Interviewer: The target is a CoA-binding domain-containing protein from Pezizomycotina.

Target sequence: METAIRTFFANPRFAVVGASSDTAKYGYKVFAWYLSHGLPVTGINPKTPTILEQQTVPGLDSLEAPSETSVSIITPPAITLKTVERAKELGIKVVWCQPGSENEEVLQFAKNNGITCIANGACVLVDGENGLKLAGRDWKL

Starting minibinder sequence: SEETRRLIRELEELGIILDGLLPLVEKYQRRAPGSARAARLAEEAKDAYRRFFRREQELDDIYDRALAAEAAQ

Computed backbone of the complex, before any changes:
Amino acid sequence: METAIRTFFANPRFAVVGASSDTAKYGYKVFAWYLSHGLPVTGINPKTPTILEQQTVPGLDSLEAPSETSVSIITPPAITLKTVERAKELGIKVVWCQPGSENEEVLQFAKNNGITCIANGACVLVDGENGLKLAGRDWKL
Amino acid sequence: SEETRRLIRELEELGIILDGLLPLVEKYQRRAPGSARAARLAEEAKDAYRRFFRREQELDDIYDRALAAEAAQ
């Protein structure tokens, strides 16, 4: 797990699939976590063009540098699978599934296709700052 | 429906728990990294998050099914 987290935070850019404008949802709070730590992040939402005063994009296809982007995923497992399948096609190398976003099918697909998948209860709101320290990355509060 | 009202209540309760836990996790990870207390608080927060997310998905599914049923008329 440490190697995967180090790989995740080594990329220069981040994206949040399942970003939300609803302050009660964790797609909002995870997106806010990246912003509050000064990490370059793109919110991905097919319907909401602006979240936390940041312009969003509708899908992974709109990322400018997918192979240099680490992706946090906060979606039901069926949607997560589709996201990781598209991530493979786009050359995304590492994803972080928030607790409850993965299932065995997601894990097996990532393993079979060489995608580093952080899962098994790892949560960026809990593990993120220690992960930044592990990767030797500076952040702002 | 009663299921919807129960889910909303449970989400509210878990939200309050997480609002209390997450700042404590952050505090103890910064001030006492690697301590048993920091690890225990982190696991509690992750468990609450998983329980919150599951209920959130159940509620969204109920609303999505209701919308689909109306569109099918």

All structures and binding outcomes here are computed predictions, not measurements.

Should I prioritize a binder variant with L to I at position 22 and K to Y at position 46?

Designer: No, predicted binding falls sharply. In the starting binder, L22 rests against target L125, while K46 touches target V126 and forms a salt bridge with D127. Tyrosine cannot supply that positive charge, but the variant has no reliable pose, and either mutation could be responsible. The starting design remains the current lead.

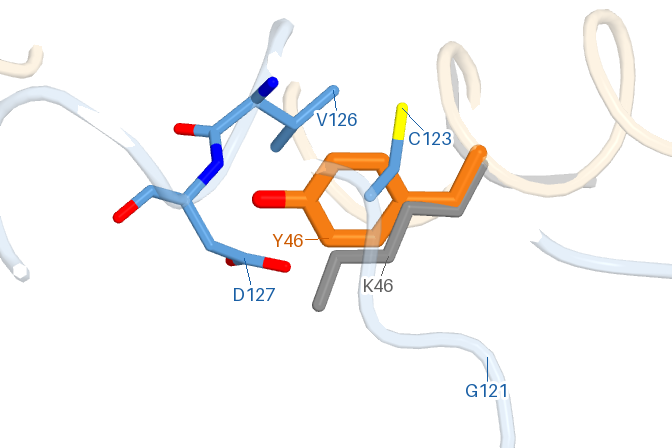
K to Y at binder position 46, overlaid on the earlier pose, with the old side chain gray, the new one orange, and target G121, C123, V126 and D127 blue. Throughout, dashed lines are the polar contacts of just the one model drawn; some don't hold up in repeat predictions, and the text doesn't count them.

Interviewer: How do Q to V at position 29 and Q to F at position 57 compare with the current lead?

Designer: Together they probably underperform it by a wide margin. Valine loses the hydrogen bond from binder Q29 to the backbone of target V126. Binder F57 reaches target T75 as well as P76, and the second helix gains other contacts, but L18, D19 and L22 on the first helix lose theirs.

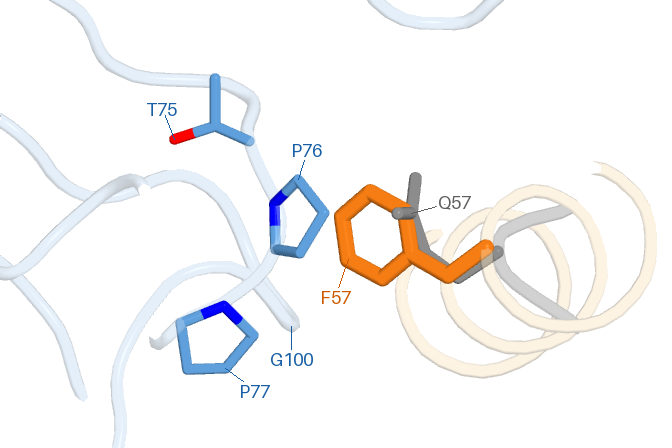
Q to F at binder position 57, with target T75, P76, P77 and G100.

Interviewer: Does L to K at position 22 with R to H at position 50 make a gain-of-binding variant?

Designer: No, it is predicted to lose heavily. Binder L22 and R50 normally lie against target L125 and P99 respectively, and the variant cannot be placed with confidence. A charge beside the target's leucine may be costly, though the histidine could also contribute.

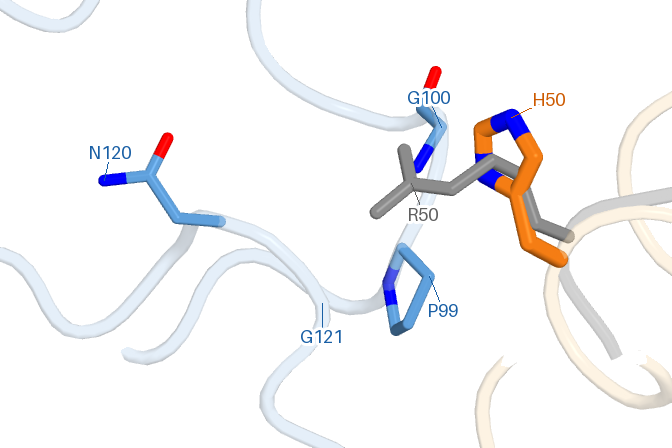
R to H at binder position 50, with target P99, G100, N120 and G121.

Interviewer: Can you tell me whether R to N at position 50 improves affinity?

Designer: No, predicted affinity drops. Asparagine still touches target P99, while binder E56 loses contact with target K25. The shorter, polar side chain may cover the proline ring less well than arginine's long stem.

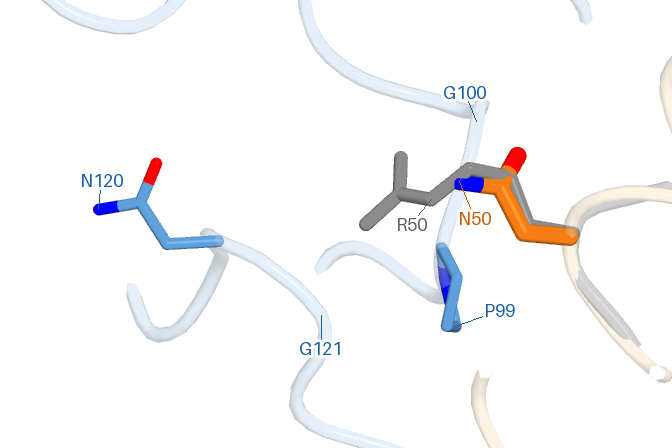
R to N at binder position 50, with target P99, G100, N120 and G121.

Interviewer: Is R to M at position 50 a gain-of-affinity mutation?

Designer: No, predicted affinity is about the same, so the current lead keeps arginine. Methionine lies against target P99 and G100, suggesting that length and packing matter more here than charge. Binder E56 again loses target K25, so that loss alone is unlikely to explain the asparagine result.

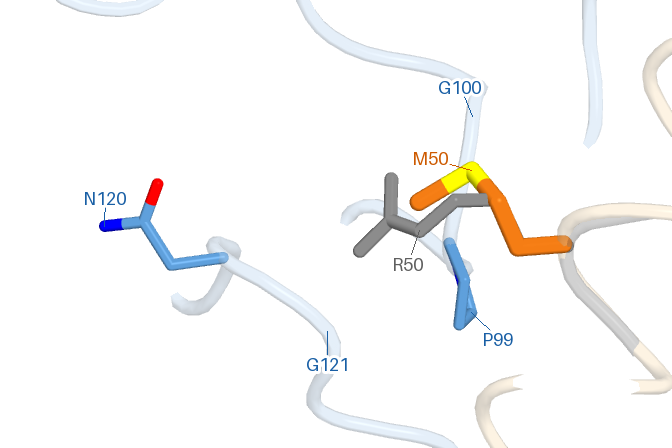
R to M at binder position 50, with target P99, G100, N120 and G121.

Interviewer: Should I prioritize Y to M at position 49 with E to Y at position 56?

Designer: No, expected binding falls steeply, and no dependable pose emerges. Binder Y49 nestles among target Y26, Q98, P99 and C123 and hydrogen bonds to Q98. Methionine has neither its ring nor its hydroxyl. Replacing binder E56 also removes a negative charge beside target K25, so the blame cannot be divided.

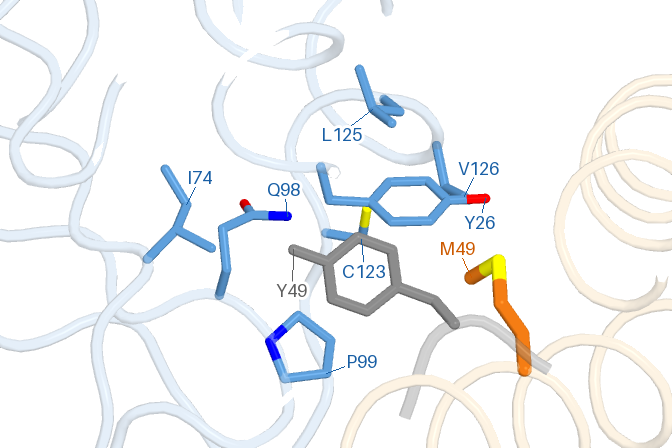
Y to M at binder position 49, with target residues including Y26, Q98, P99 and C123.

Interviewer: Evaluate K to Q at position 46 with F to Y at position 53 against the current lead.

Designer: It probably does far worse, and its placement is uncertain. Glutamine cannot keep the salt bridge to target D127. Binder F53 fits against target I74, T75 and G100, where an added hydroxyl might be hard to accommodate. Either mutation could account for the loss.

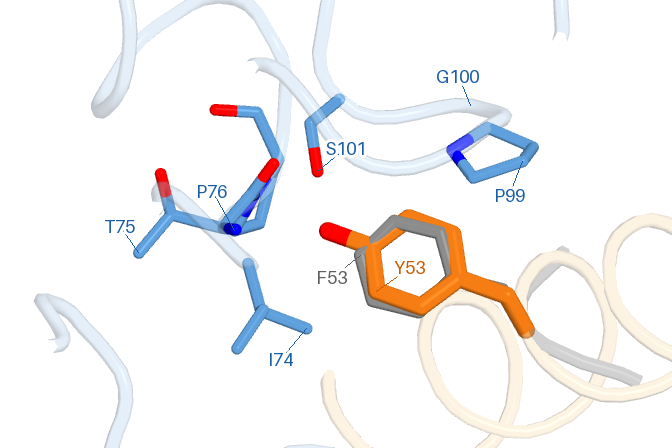
F to Y at binder position 53, overlaid on the earlier pose, with target residues including I74, T75 and G100.

Interviewer: Should Q to V at position 29, on its own, be considered a gain-of-binding variant?

Designer: No, it is predicted to lose binding. Glutamine's amide hydrogen bonds to the backbone of target V126, whereas the short, nonpolar valine makes no lasting contact. The loss is smaller than when binder F57 accompanies it, which suggests that the phenylalanine adds harm in that pair.

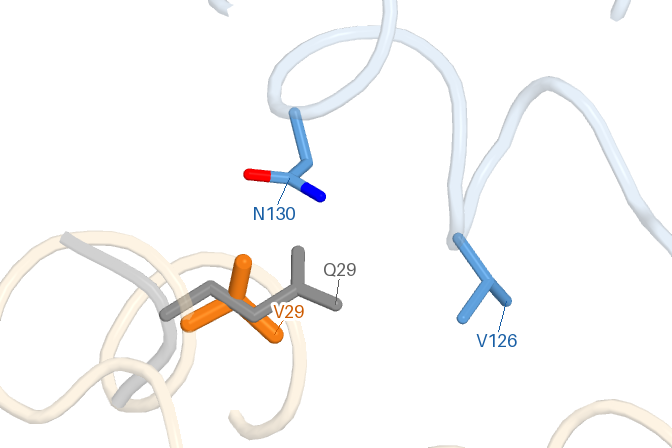
Q to V at binder position 29, with target V126 and N130.

Interviewer: Does Y to L at position 49 with E to G at position 56 improve affinity?

Designer: No, computed affinity drops a long way. Binder L49 touches target Y26 and L125 but gives up Q98, P99 and C123, including the hydrogen bond. Glycine lets go of target K25 and may also loosen the helix. Elsewhere, binder L18 shifts from target Y26 to K29.

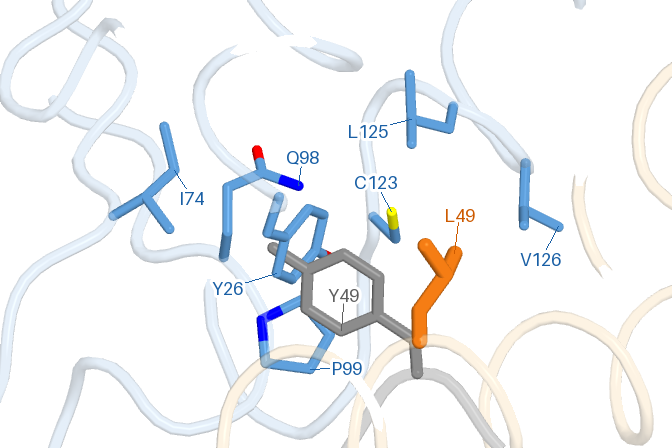
Y to L at binder position 49, with target residues including Y26, Q98, P99, C123 and L125.

Interviewer: Is A to G at position 42 with E to Y at position 56 a gain-of-affinity pair?

Designer: No, it greatly reduces predicted affinity. Binder position 42 only grazes target V126 either way, and Y56 keeps contact with target K25 while adding a hydrogen bond to target D22. The contacts don't explain the result. Glycine's poor fit in a helix and the lost negative charge are both possible causes.

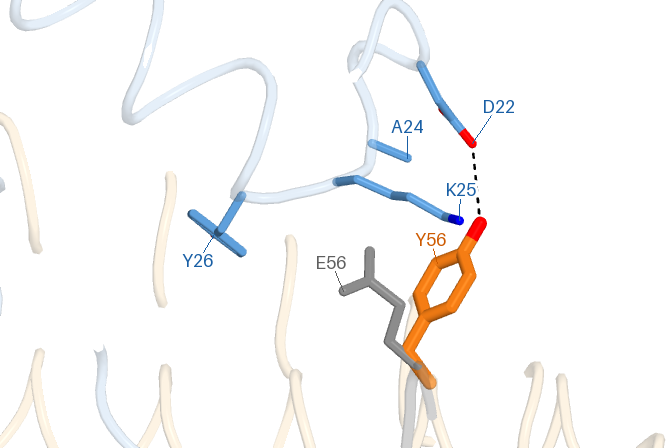
E to Y at binder position 56, with target D22, A24, K25 and Y26.

Interviewer: Should I prioritize F to N at position 52?

Designer: No, predicted binding falls dramatically. Binder F52 leans on target Y26, and with asparagine there is no trustworthy pose. A small polar amide is probably a poor substitute for a broad nonpolar ring against that tyrosine.

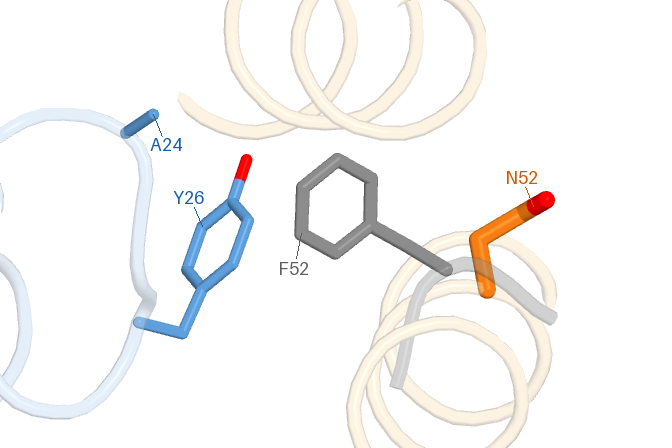
F to N at binder position 52, overlaid on the earlier pose, with target A24 and Y26.

Interviewer: How does K to L at position 46 compare with the current lead?

Designer: It probably underperforms it badly, with no well-defined pose. Lysine offers both a hydrocarbon stem for target V126 and a charged tip for target D127. Leucine offers only hydrocarbon, so this single mutation suggests that charge and reach matter here.

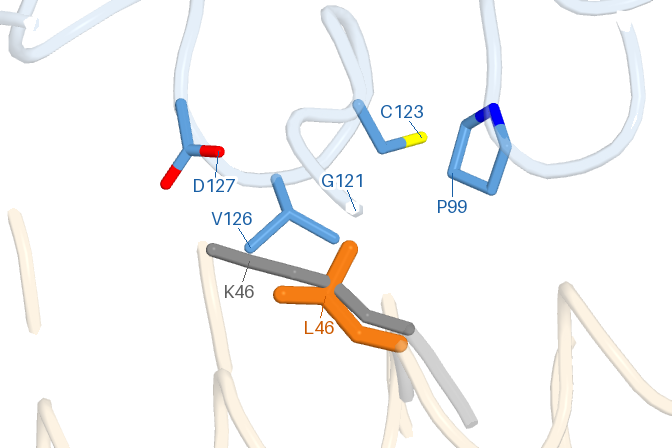
K to L at binder position 46, with target P99, G121, C123, V126 and D127.

Interviewer: Should L to F at position 18 be considered a gain-of-binding variant?

Designer: Yes, it gains predicted binding and becomes the current lead. Leucine touches target Y26, while the larger ring spans Y26 and L125, probably filling that nonpolar patch better. Binder K46 also gains contacts with target G121 and C123, including a hydrogen bond to the G121 backbone. Binder E26 no longer sits near the like charge of target E129.

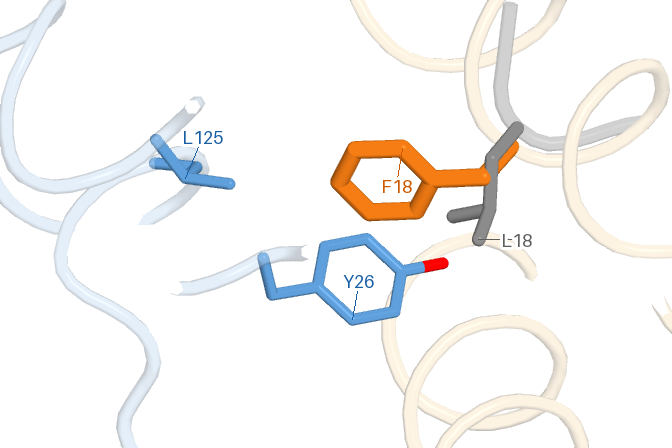
L to F at binder position 18, with target Y26 and L125.

Interviewer: With binder F18 carried forward, tell me whether L to F at position 22 and E to S at position 56 improve affinity.

Designer: No, modelled affinity drops sharply. In the current lead, L22 touches target L125 and V126, and E56 forms a salt bridge with target K25. Phenylalanine keeps only L125, and serine hardly reaches K25, although binder D60 picks up that bridge. Binder E26 is also back near target E129. Neither mutation can be singled out.

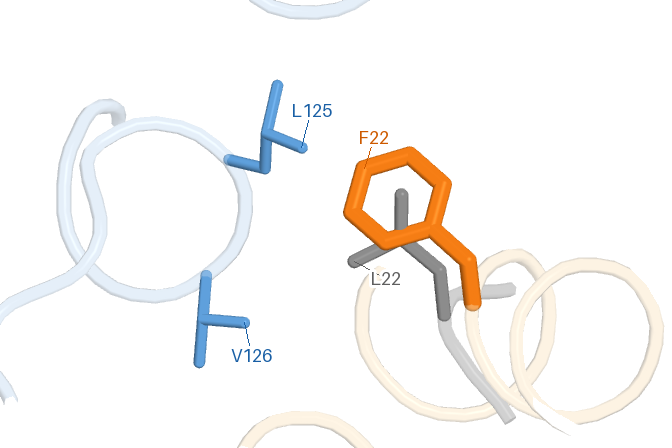
L to F at binder position 22, with target L125 and V126.

Interviewer: Is F to L at position 53 with Q to I at position 57 a gain-of-affinity pair?

Designer: No, expected affinity is much lower. Binder L53 keeps target G100 but loses I74 and T75, while I57 touches target P76 just as glutamine does. Losing the ring's coverage is a plausible cause, though isoleucine may contribute.

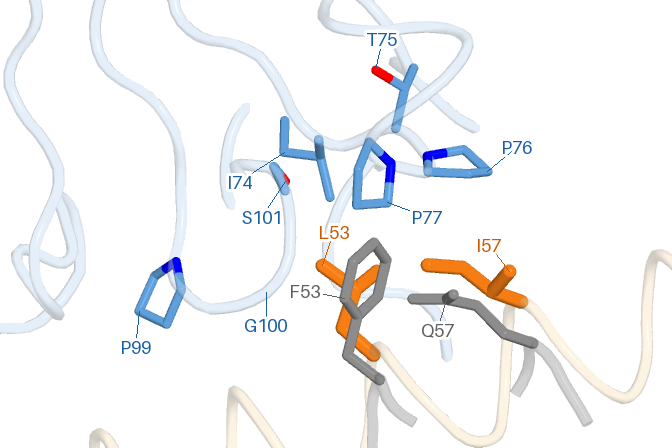
F to L at binder position 53 and Q to I at position 57, with target residues including I74, T75, P76 and G100.

Interviewer: Evaluate I to R at position 16 with E to K at position 26 against the current lead.

Designer: It probably outperforms it, and both mutations are kept. Binder position 16 has no stable target contact before or after, and position 26 only brushes target L125. Binder R30 even loses its salt bridge to target E129, so the contacts don't explain the gain. Added positive charge may suit the acidic target residues D127 and E129, but neither mutation can take the credit alone.

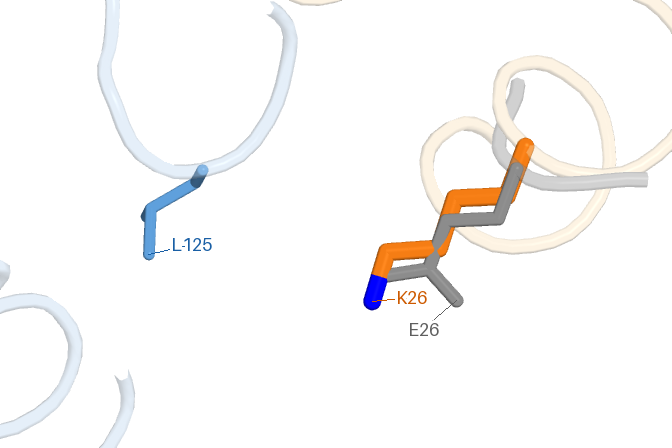
E to K at binder position 26, with target L125.

Interviewer: Which design is best overall?

Designer: The one combining I to R at position 16, L to F at position 18 and E to K at position 26. It is predicted to bind far better than the starting design, with a confidently modelled interface.

Final sequence: SEETRRLIRELEELGRIFDGLLPLVKKYQRRAPGSARAARLAEEAKDAYRRFFRREQELDDIYDRALAAEAAQ

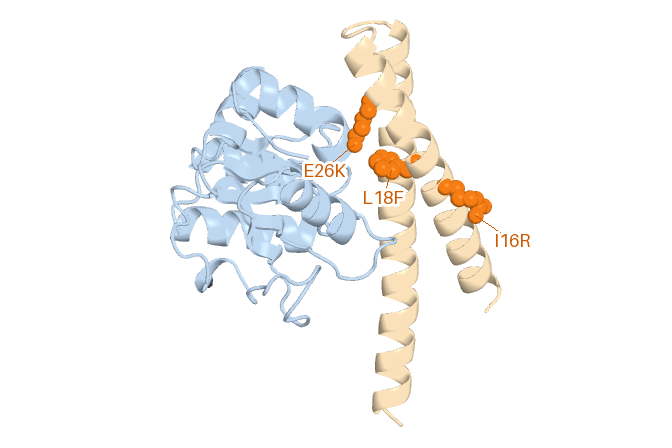
The final complex, with the target pale blue, the binder pale orange, and side chains that differ from the start as orange spheres.

Interviewer: What does this target want from a binder?

Designer: The predictions favor aromatic rings around target Y26, supplied by binder F18, Y49 and F52, with Y49 also hydrogen bonding to target Q98. Binder F53 covers target I74, T75 and G100, and binder L22 meets target L125 and V126.

Around that core, they favor long polar side chains: binder K46 for target D127 and the G121 backbone, and binder Q29 for the target V126 backbone. The best design also pairs binder D19 and E56 with target K29 and K25, rests Q57 on target P76, and carries R16 and K26 together. Binder position 50 accepts arginine or methionine.

The clearest things to avoid in the binder are valine at 29, leucine at 46, and asparagine at 50 or 52. Replacing L22, Y49, F53, E56 or Q57 also looks unfavorable, though that evidence comes only from paired mutations.